Reading the interface of a minibinder against a bacterial MbtH domain protein

The starting design is a 76-residue minibinder that lays its second strand alongside a strand of the target, a bacterial MbtH domain protein. Its first helix covers the neighbouring surface, and its first and third strands reach a patch on the other flank. Nothing here has been measured in a lab: the structures and the effect of every substitution are computed.

Target sequence: MNELVQRLAAEKHPVIVGGSRPTLEEFKKRVEELEYVFLTFTETRGGTDLGVRLDKKACDLSQADFQQGKGNLHLEGTLTLNYVPVRCVADIDLSTLSGSGRLIPLEEARI

Starting binder sequence: DPEYKLVKLPYKTKEELFEAAEYIVENKLKFSAVKELAKKAGVPVDVSEKKYTVLNVNSGPKENGKYILLVYFKRQ

Binder residues Leu55 to Ser59 form the seam, with backbone hydrogen bonds to target Asp49, Gly51 and Arg53. On the binder helix, Phe18 lies against target Gly19, Ser20 and Asp49, while binder Ala21 and Val25 cover target Phe38. Binder Lys14 and Glu22 form salt bridges with target Asp49 and Arg30, respectively. Binder Tyr4, Leu6 and Tyr72 gather around target Tyr83.

1. E26L+N58L is a predicted regression from the starting design. On the binder helix, Leu26 removes a like-charge pairing with target Glu26 but gives up a salt bridge to target Lys29. In the seam, binder Leu58 touches target Leu50 and Leu81 but cannot make the asparagine's hydrogen bonds to the backbone of target Gly51 and Thr80. Either loss could matter, and the start remains the working design.

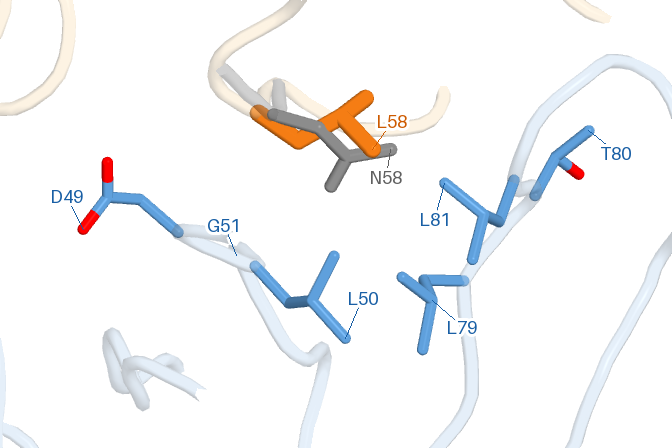
N58L beside target Leu50, Gly51, Thr80 and Leu81, with the old side chain in gray, the new one in orange and target residues in blue. Each close-up shows one of several predicted models, with close polar atoms joined by dashes; the text counts only contacts that most of the models share.

2. V57I is expected to improve binding. This seam position keeps its backbone hydrogen bonds and its contact with target Phe38, and the extra methyl group lets it rest against target Tyr36 too. Fuller coverage of the aromatic pair plausibly helps in this setting. The candidate becomes the working design.

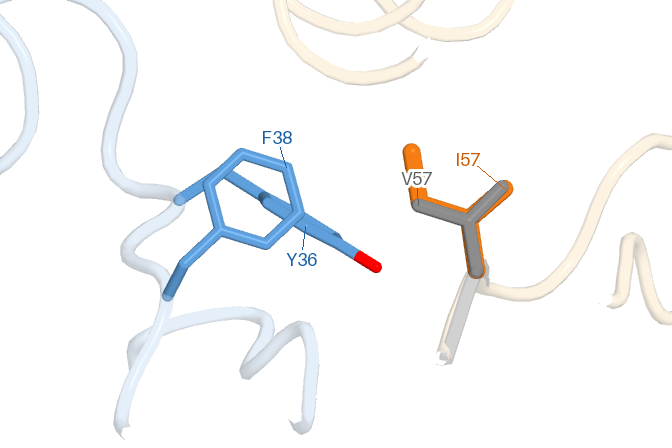
V57I beside target Tyr36 and Phe38.

3. It seems that Y72T, placed in the working design, is of little consequence for predicted binding. On the binder's third strand, Tyr72 lies against target Thr80 and Tyr83 and bonds to the backbone of target Asn82, while threonine makes no lasting contact. Binder Asn56 shifts its hydrogen bonding toward target Tyr36 and Gly51, which may compensate. The tyrosine stays.

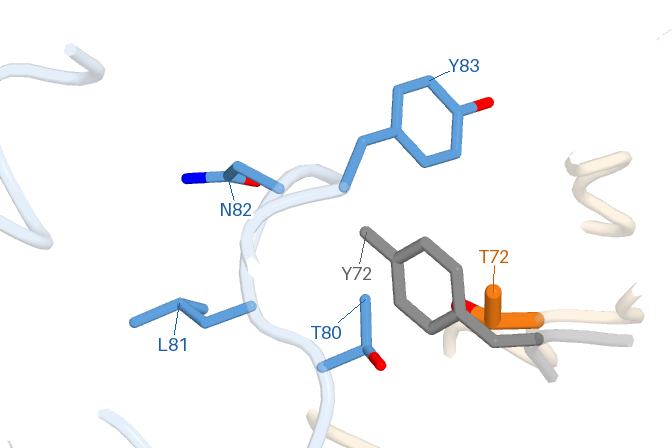
Y72T near target Thr80, Asn82 and Tyr83.

4. The binder bearing F18L+V25E is predicted to engage the target far less tightly than the working design. No reliable bound arrangement emerges, so only the old contacts offer clues. The helix loses a ring that spans target Gly18 to Ser20, Phe38 and Asp49, and gains a charge facing target Leu34, Tyr36 and Phe38. Burying a carboxylate is usually costly, but the effects cannot be separated. Neither substitution is kept.

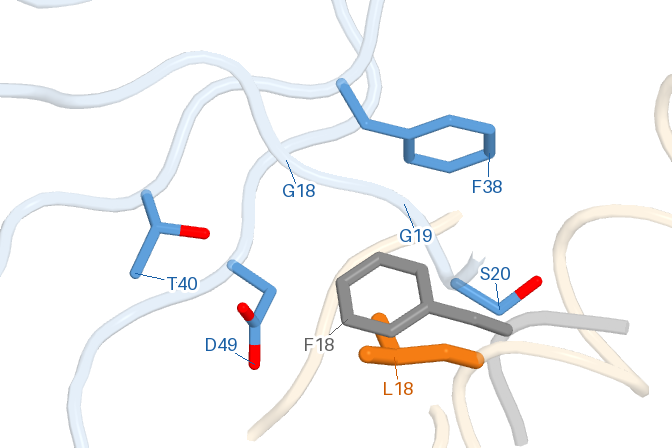
F18L among target Gly19, Ser20, Phe38 and Asp49.

5. Incorporating N58Y is predicted to reduce affinity. Binder Tyr58 touches target Leu50 and Leu81 and hydrogen bonds to target Asn82, but the links to the backbone of target Gly51 and Thr80 disappear. Bonds made farther out apparently do not replace those of a short amide within the seam. The working design keeps asparagine.

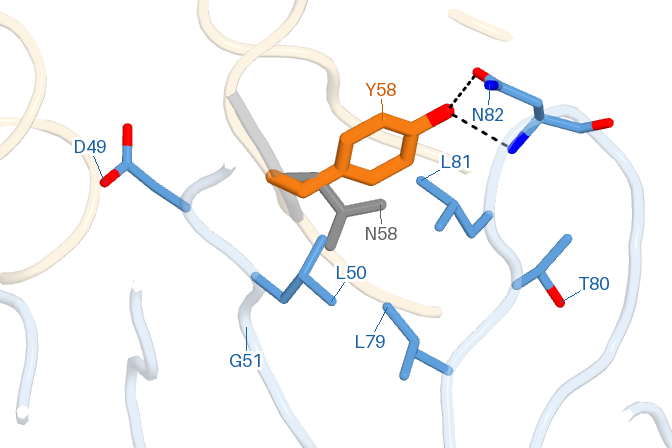
N58Y with target Leu50, Gly51, Thr80, Leu81 and Asn82.

6. Following S59H+Y72F, the modelled complex shows greatly impaired binding. Binder His59 still touches target Asp49 but loses all of the serine's hydrogen bonds to it, including the backbone pairing. Binder Phe72 keeps its packing and reaches target Ile111, though it no longer bonds to target Asn82. Since threonine is tolerated at binder position 72, disruption of the seam by histidine is the likelier cause. Both are dropped.

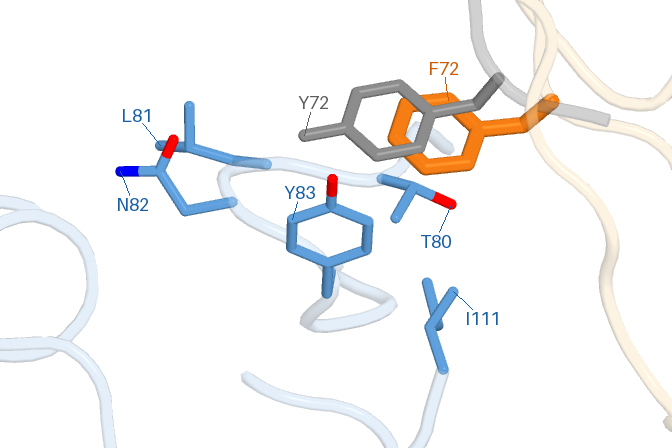
Y72F with target Thr80, Asn82, Tyr83 and Ile111.

7. F18I+E26W comes out as a large predicted regression. Binder Ile18 still meets target Gly19 and Ser20 but no longer reaches target Gly18, Phe38 or Asp49. Binder Trp26 exchanges a salt bridge for packing against target Lys29 and Leu34. The shorter reach of isoleucine is a reasonable suspect, though the lost charge pair may contribute. The working design stands.

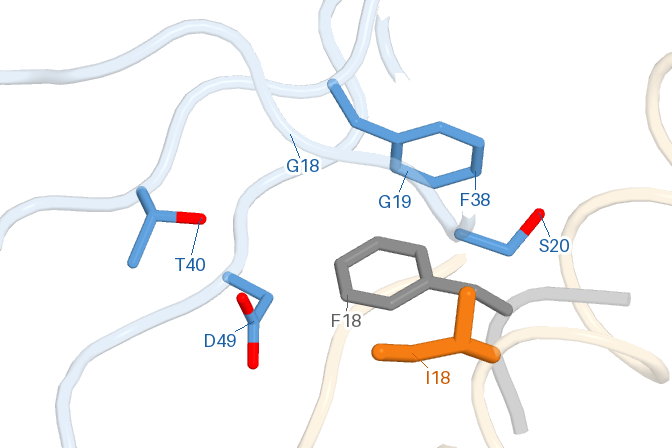
F18I with target Gly18, Gly19, Ser20, Phe38 and Asp49.

8. F18M+I57R is expected to weaken binding severely, and the binder cannot be placed on the target with confidence. A flexible chain replaces the ring at binder position 18, and a long cation replaces the isoleucine facing target Tyr36 and Phe38. Arginine may crowd the seam, but there are no new contacts to check that against. The candidate is set aside.

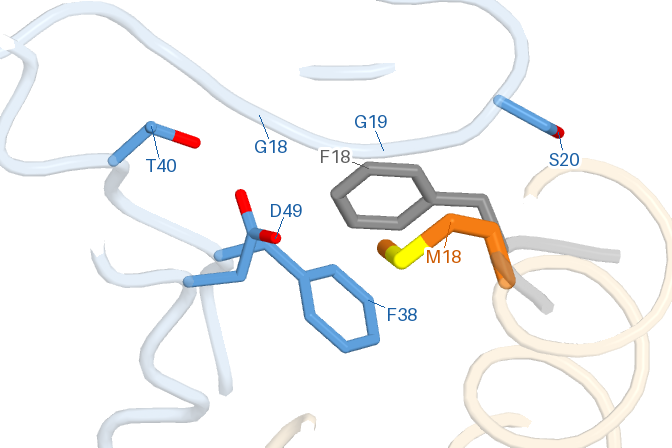
F18M near target Gly19, Ser20, Phe38 and Asp49.

9. It seems that L55Y+I57L is favorable to predicted binding. Binder Leu55 offers only a backbone hydrogen bond to target Arg53. Tyrosine keeps it, lies against target Arg53 and Leu79, and bonds to target Thr78. Binder Leu57 retains target Phe38 but stops packing against target Tyr36, and binder Tyr4 gains a bond to target Thr80. The new tyrosine looks like the main benefit, although it is not tested alone. Both substitutions enter the working design.

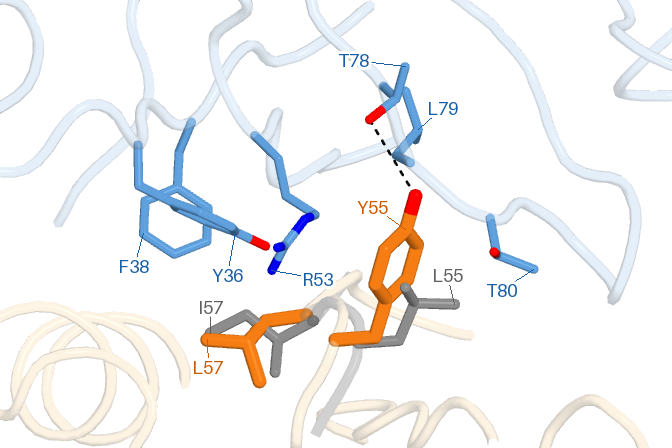
L55Y+I57L with target Tyr36, Phe38, Arg53, Thr78 and Leu79.

10. The binder bearing E22L+Y72L is computed to hold the target less tightly than the working design. Binder Leu22 still touches target Arg30 but forfeits the salt bridge, along with the hydrogen bonds to target Ser20. Binder Leu72 keeps its packing without the bond to target Asn82. Binder Glu19 picks up target Ser20 and Arg21, apparently too little to offset those polar losses. Neither change is retained.

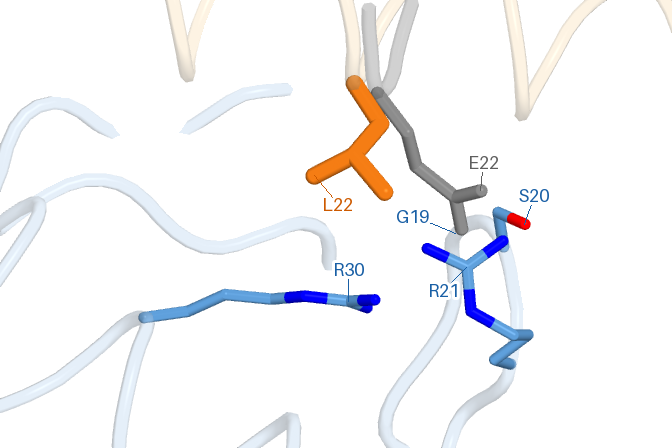
E22L beside target Ser20, Arg21 and Arg30.

11. Incorporating E22S+L57S is predicted to boost affinity. Binder Ser22 hydrogen bonds to target Ser20 and Arg30 without a salt bridge. Binder Ser57 keeps the backbone bonds but loses contact with target Phe38, as does binder Phe18. New packing appears from binder Tyr4, Glu19 and Asn56 to target Pro85, Ser20 and Tyr36, respectively. Smaller side chains may let the partners settle differently, but the contacts do not fully explain the gain. This becomes the working design.

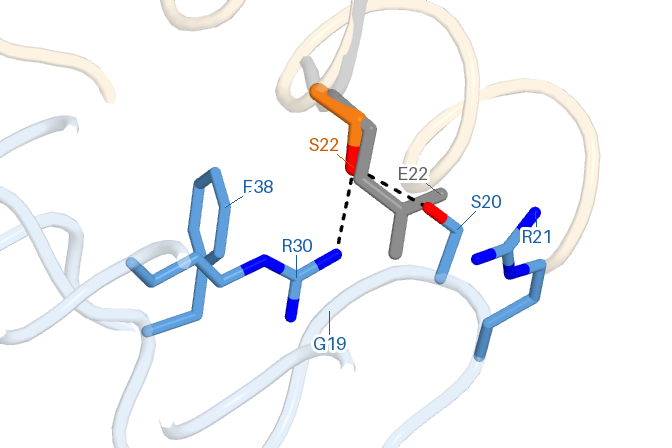
E22S with target Ser20, Arg30 and Phe38.

12. Following K14E+N58L, predicted binding is sharply impaired. The charge reversal on the binder helix removes the salt bridge to target Asp49 and could repel it, and binder Ser59 also loses its bond to that side chain. Binder Leu58 again lacks the bonds to target Gly51 and Thr80. Either substitution could be responsible, and both are discarded.

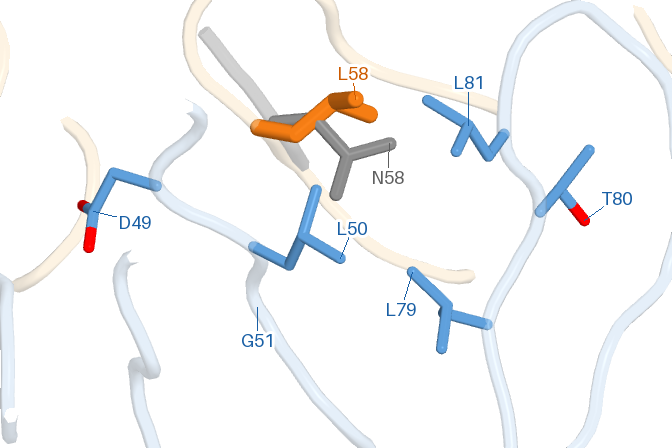
N58L near target Asp49, Leu50, Gly51 and Thr80.

13. N58L alone is a large predicted regression from the working design. Leucine is close to asparagine in size and contacts target Leu50 and Leu81, so the likely problem is polarity: backbone groups of target Gly51 and Thr80 lose their amide partner. This could account for the previous result without any effect from K14E. Binder Asn58 stays.

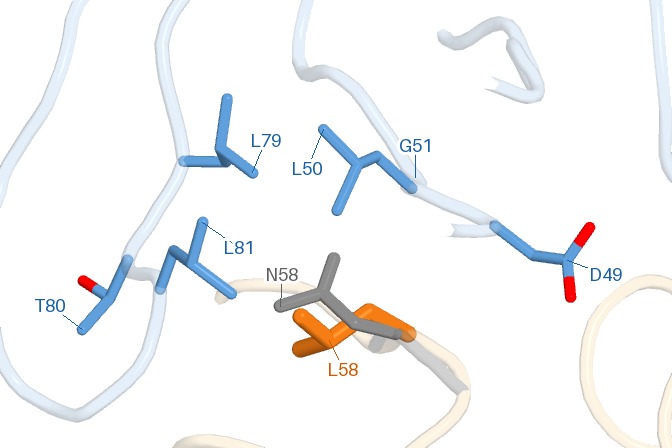
N58L with target Leu50, Gly51, Thr80 and Leu81.

14. Y55H+S57D is expected to weaken binding. Binder His55 still lies against target Arg53 and Leu79, but its side chain bonds to target Thr80 instead of Thr78. Binder Asp57 adds a bond to target Tyr36 and touches target Phe38, which loses contact with binder Val25. A negative charge against that ring may be unfavorable, though the histidine could share the blame. The working design is unchanged.

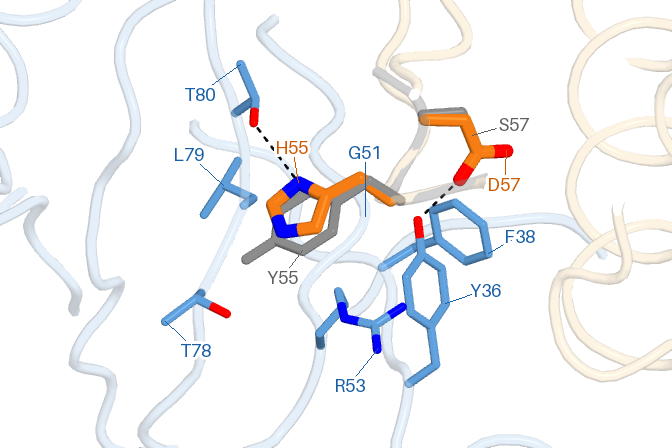
Y55H+S57D with target Tyr36, Phe38, Arg53, Thr78 and Thr80.

15. It seems that L6G makes little difference to predicted binding. On the binder's first strand, Leu6 rests against target Tyr83, which glycine only grazes. Binder Ser59 also sheds some contact with target Asp49. The leucine's packing appears dispensable, but with no gain the working design keeps it.

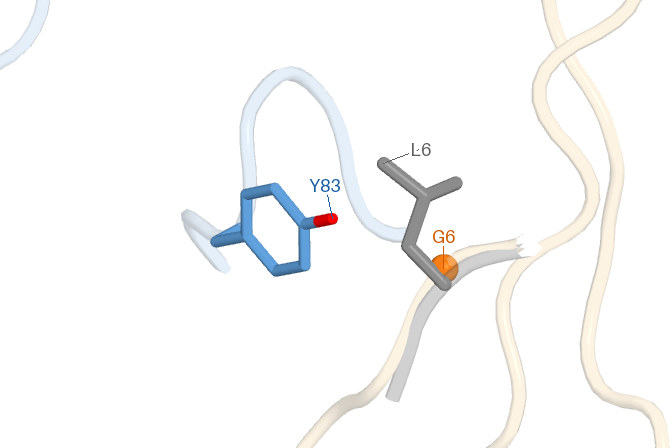
L6G beside target Tyr83.

16. The binder bearing N56D+Y72H is predicted to engage the target much less tightly. Binder Asp56 keeps a bond to the backbone of target Thr80 but loses the one to target Gly51 and the packing against target Tyr36 and Leu79. Aspartate lacks the amide's hydrogen bond donor, which may matter within the seam. Binder His72 touches only target Thr80, and binder Tyr4 leaves target Tyr83 and Pro85. The causes are entangled, and neither change is kept.

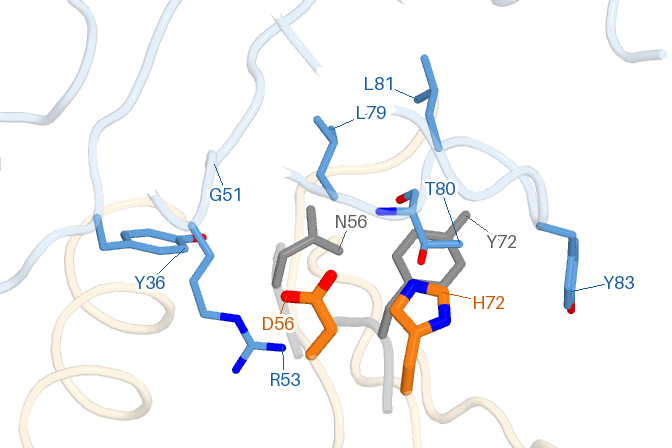
N56D+Y72H with target Tyr36, Gly51, Leu79, Thr80 and Tyr83.

17. Incorporating E3Q+Y72Q is predicted to cut affinity steeply, leaving no trustworthy model of the complex. Binder Glu3 sits in a loop without a lasting target contact. Binder Tyr72 does meet target Thr80, Asn82 and Tyr83, yet threonine is tolerated there in an earlier background. The contacts therefore do not explain this result. The candidate is dropped.

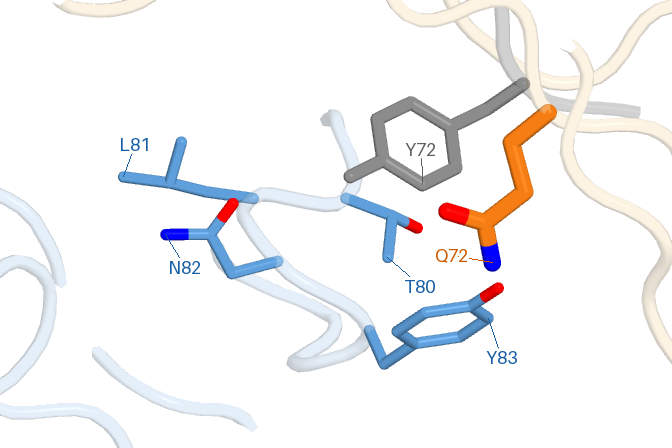
Y72Q near target Thr80, Asn82 and Tyr83.

18. Following E15D+S59A, the modelled complex shows essentially unchanged binding. On the binder helix, Glu15 only brushes target Ser20, so little is lost with aspartate. Binder Ala59 gives up the hydroxyl's bonds but keeps its backbone pairing and packing with target Asp49. Compared with histidine, this suggests that small size matters more here than the hydroxyl. Neither substitution is adopted.

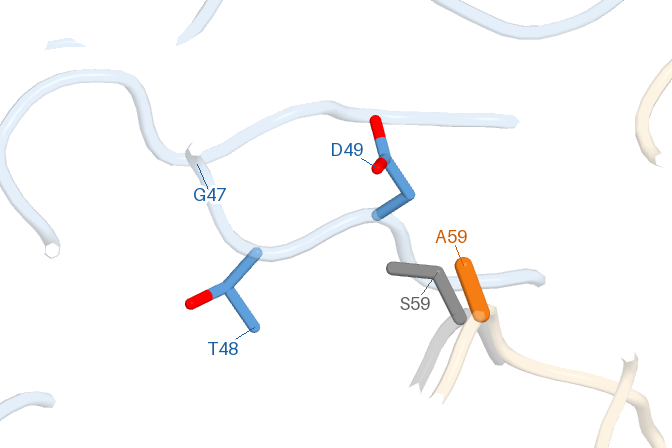
S59A beside target Gly47, Thr48 and Asp49.

19. F18Y gives no appreciable predicted change from the working design. The binder's ring keeps its contacts with target Gly19, Ser20 and Asp49 and adds a hydrogen bond to that aspartate. The bond may only repay the cost of removing water from the hydroxyl. Phenylalanine stays.

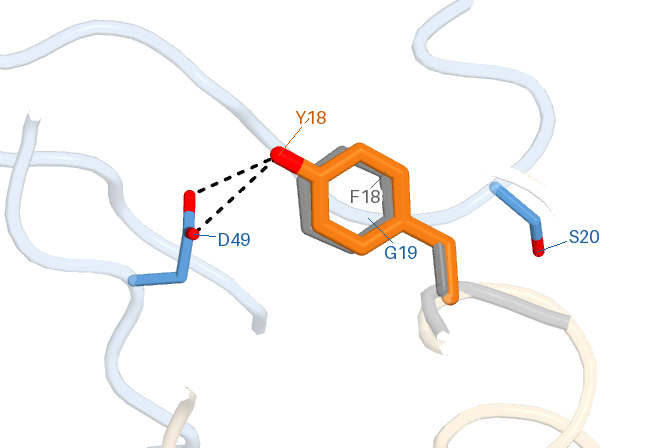
F18Y with target Gly19, Ser20 and Asp49.

The best design overall is candidate 11, which carries E22S+L55Y+V57S relative to the start. It is predicted to bind far better, and its interface is modelled with confidence.

Final binder sequence: DPEYKLVKLPYKTKEELFEAASYIVENKLKFSAVKELAKKAGVPVDVSEKKYTVYNSNSGPKENGKYILLVYFKRQ

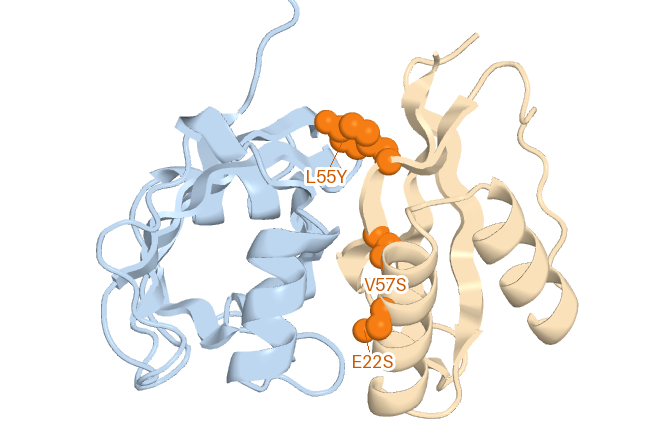
The final complex, with the target in pale blue, the binder in pale orange and the side chains of E22S+L55Y+V57S as orange spheres.

The predictions favor a binder strand that pairs with target Asp49 to Arg53 and supplies polar side chains to the nearby target backbone. Binder Asn58 is the clearest case, since leucine and tyrosine each lower predicted binding on their own. Paired substitutions also support binder Asn56, a tyrosine at 55 reaching target Arg53, Thr78 and Leu79, and serine or alanine at 59. Binder position 57 accepts uncharged residues from serine to leucine, all with the backbone bonds intact.

On the binder helix, the predictions favor an aromatic ring at 18, a polar residue at 22 that can bond to target Ser20 and Arg30, and probably a hydrophobic residue at 25, though this evidence comes mostly from pairs. Binder positions 6 and 15 appear forgiving, while tyrosine is the safest choice at 72 given the mixed results there. The changes to avoid in the binder are trading the seam's amides for hydrophobic or acidic groups, adding bulk at 59, and placing a charge at 25 or 57 against target Tyr36 and Phe38.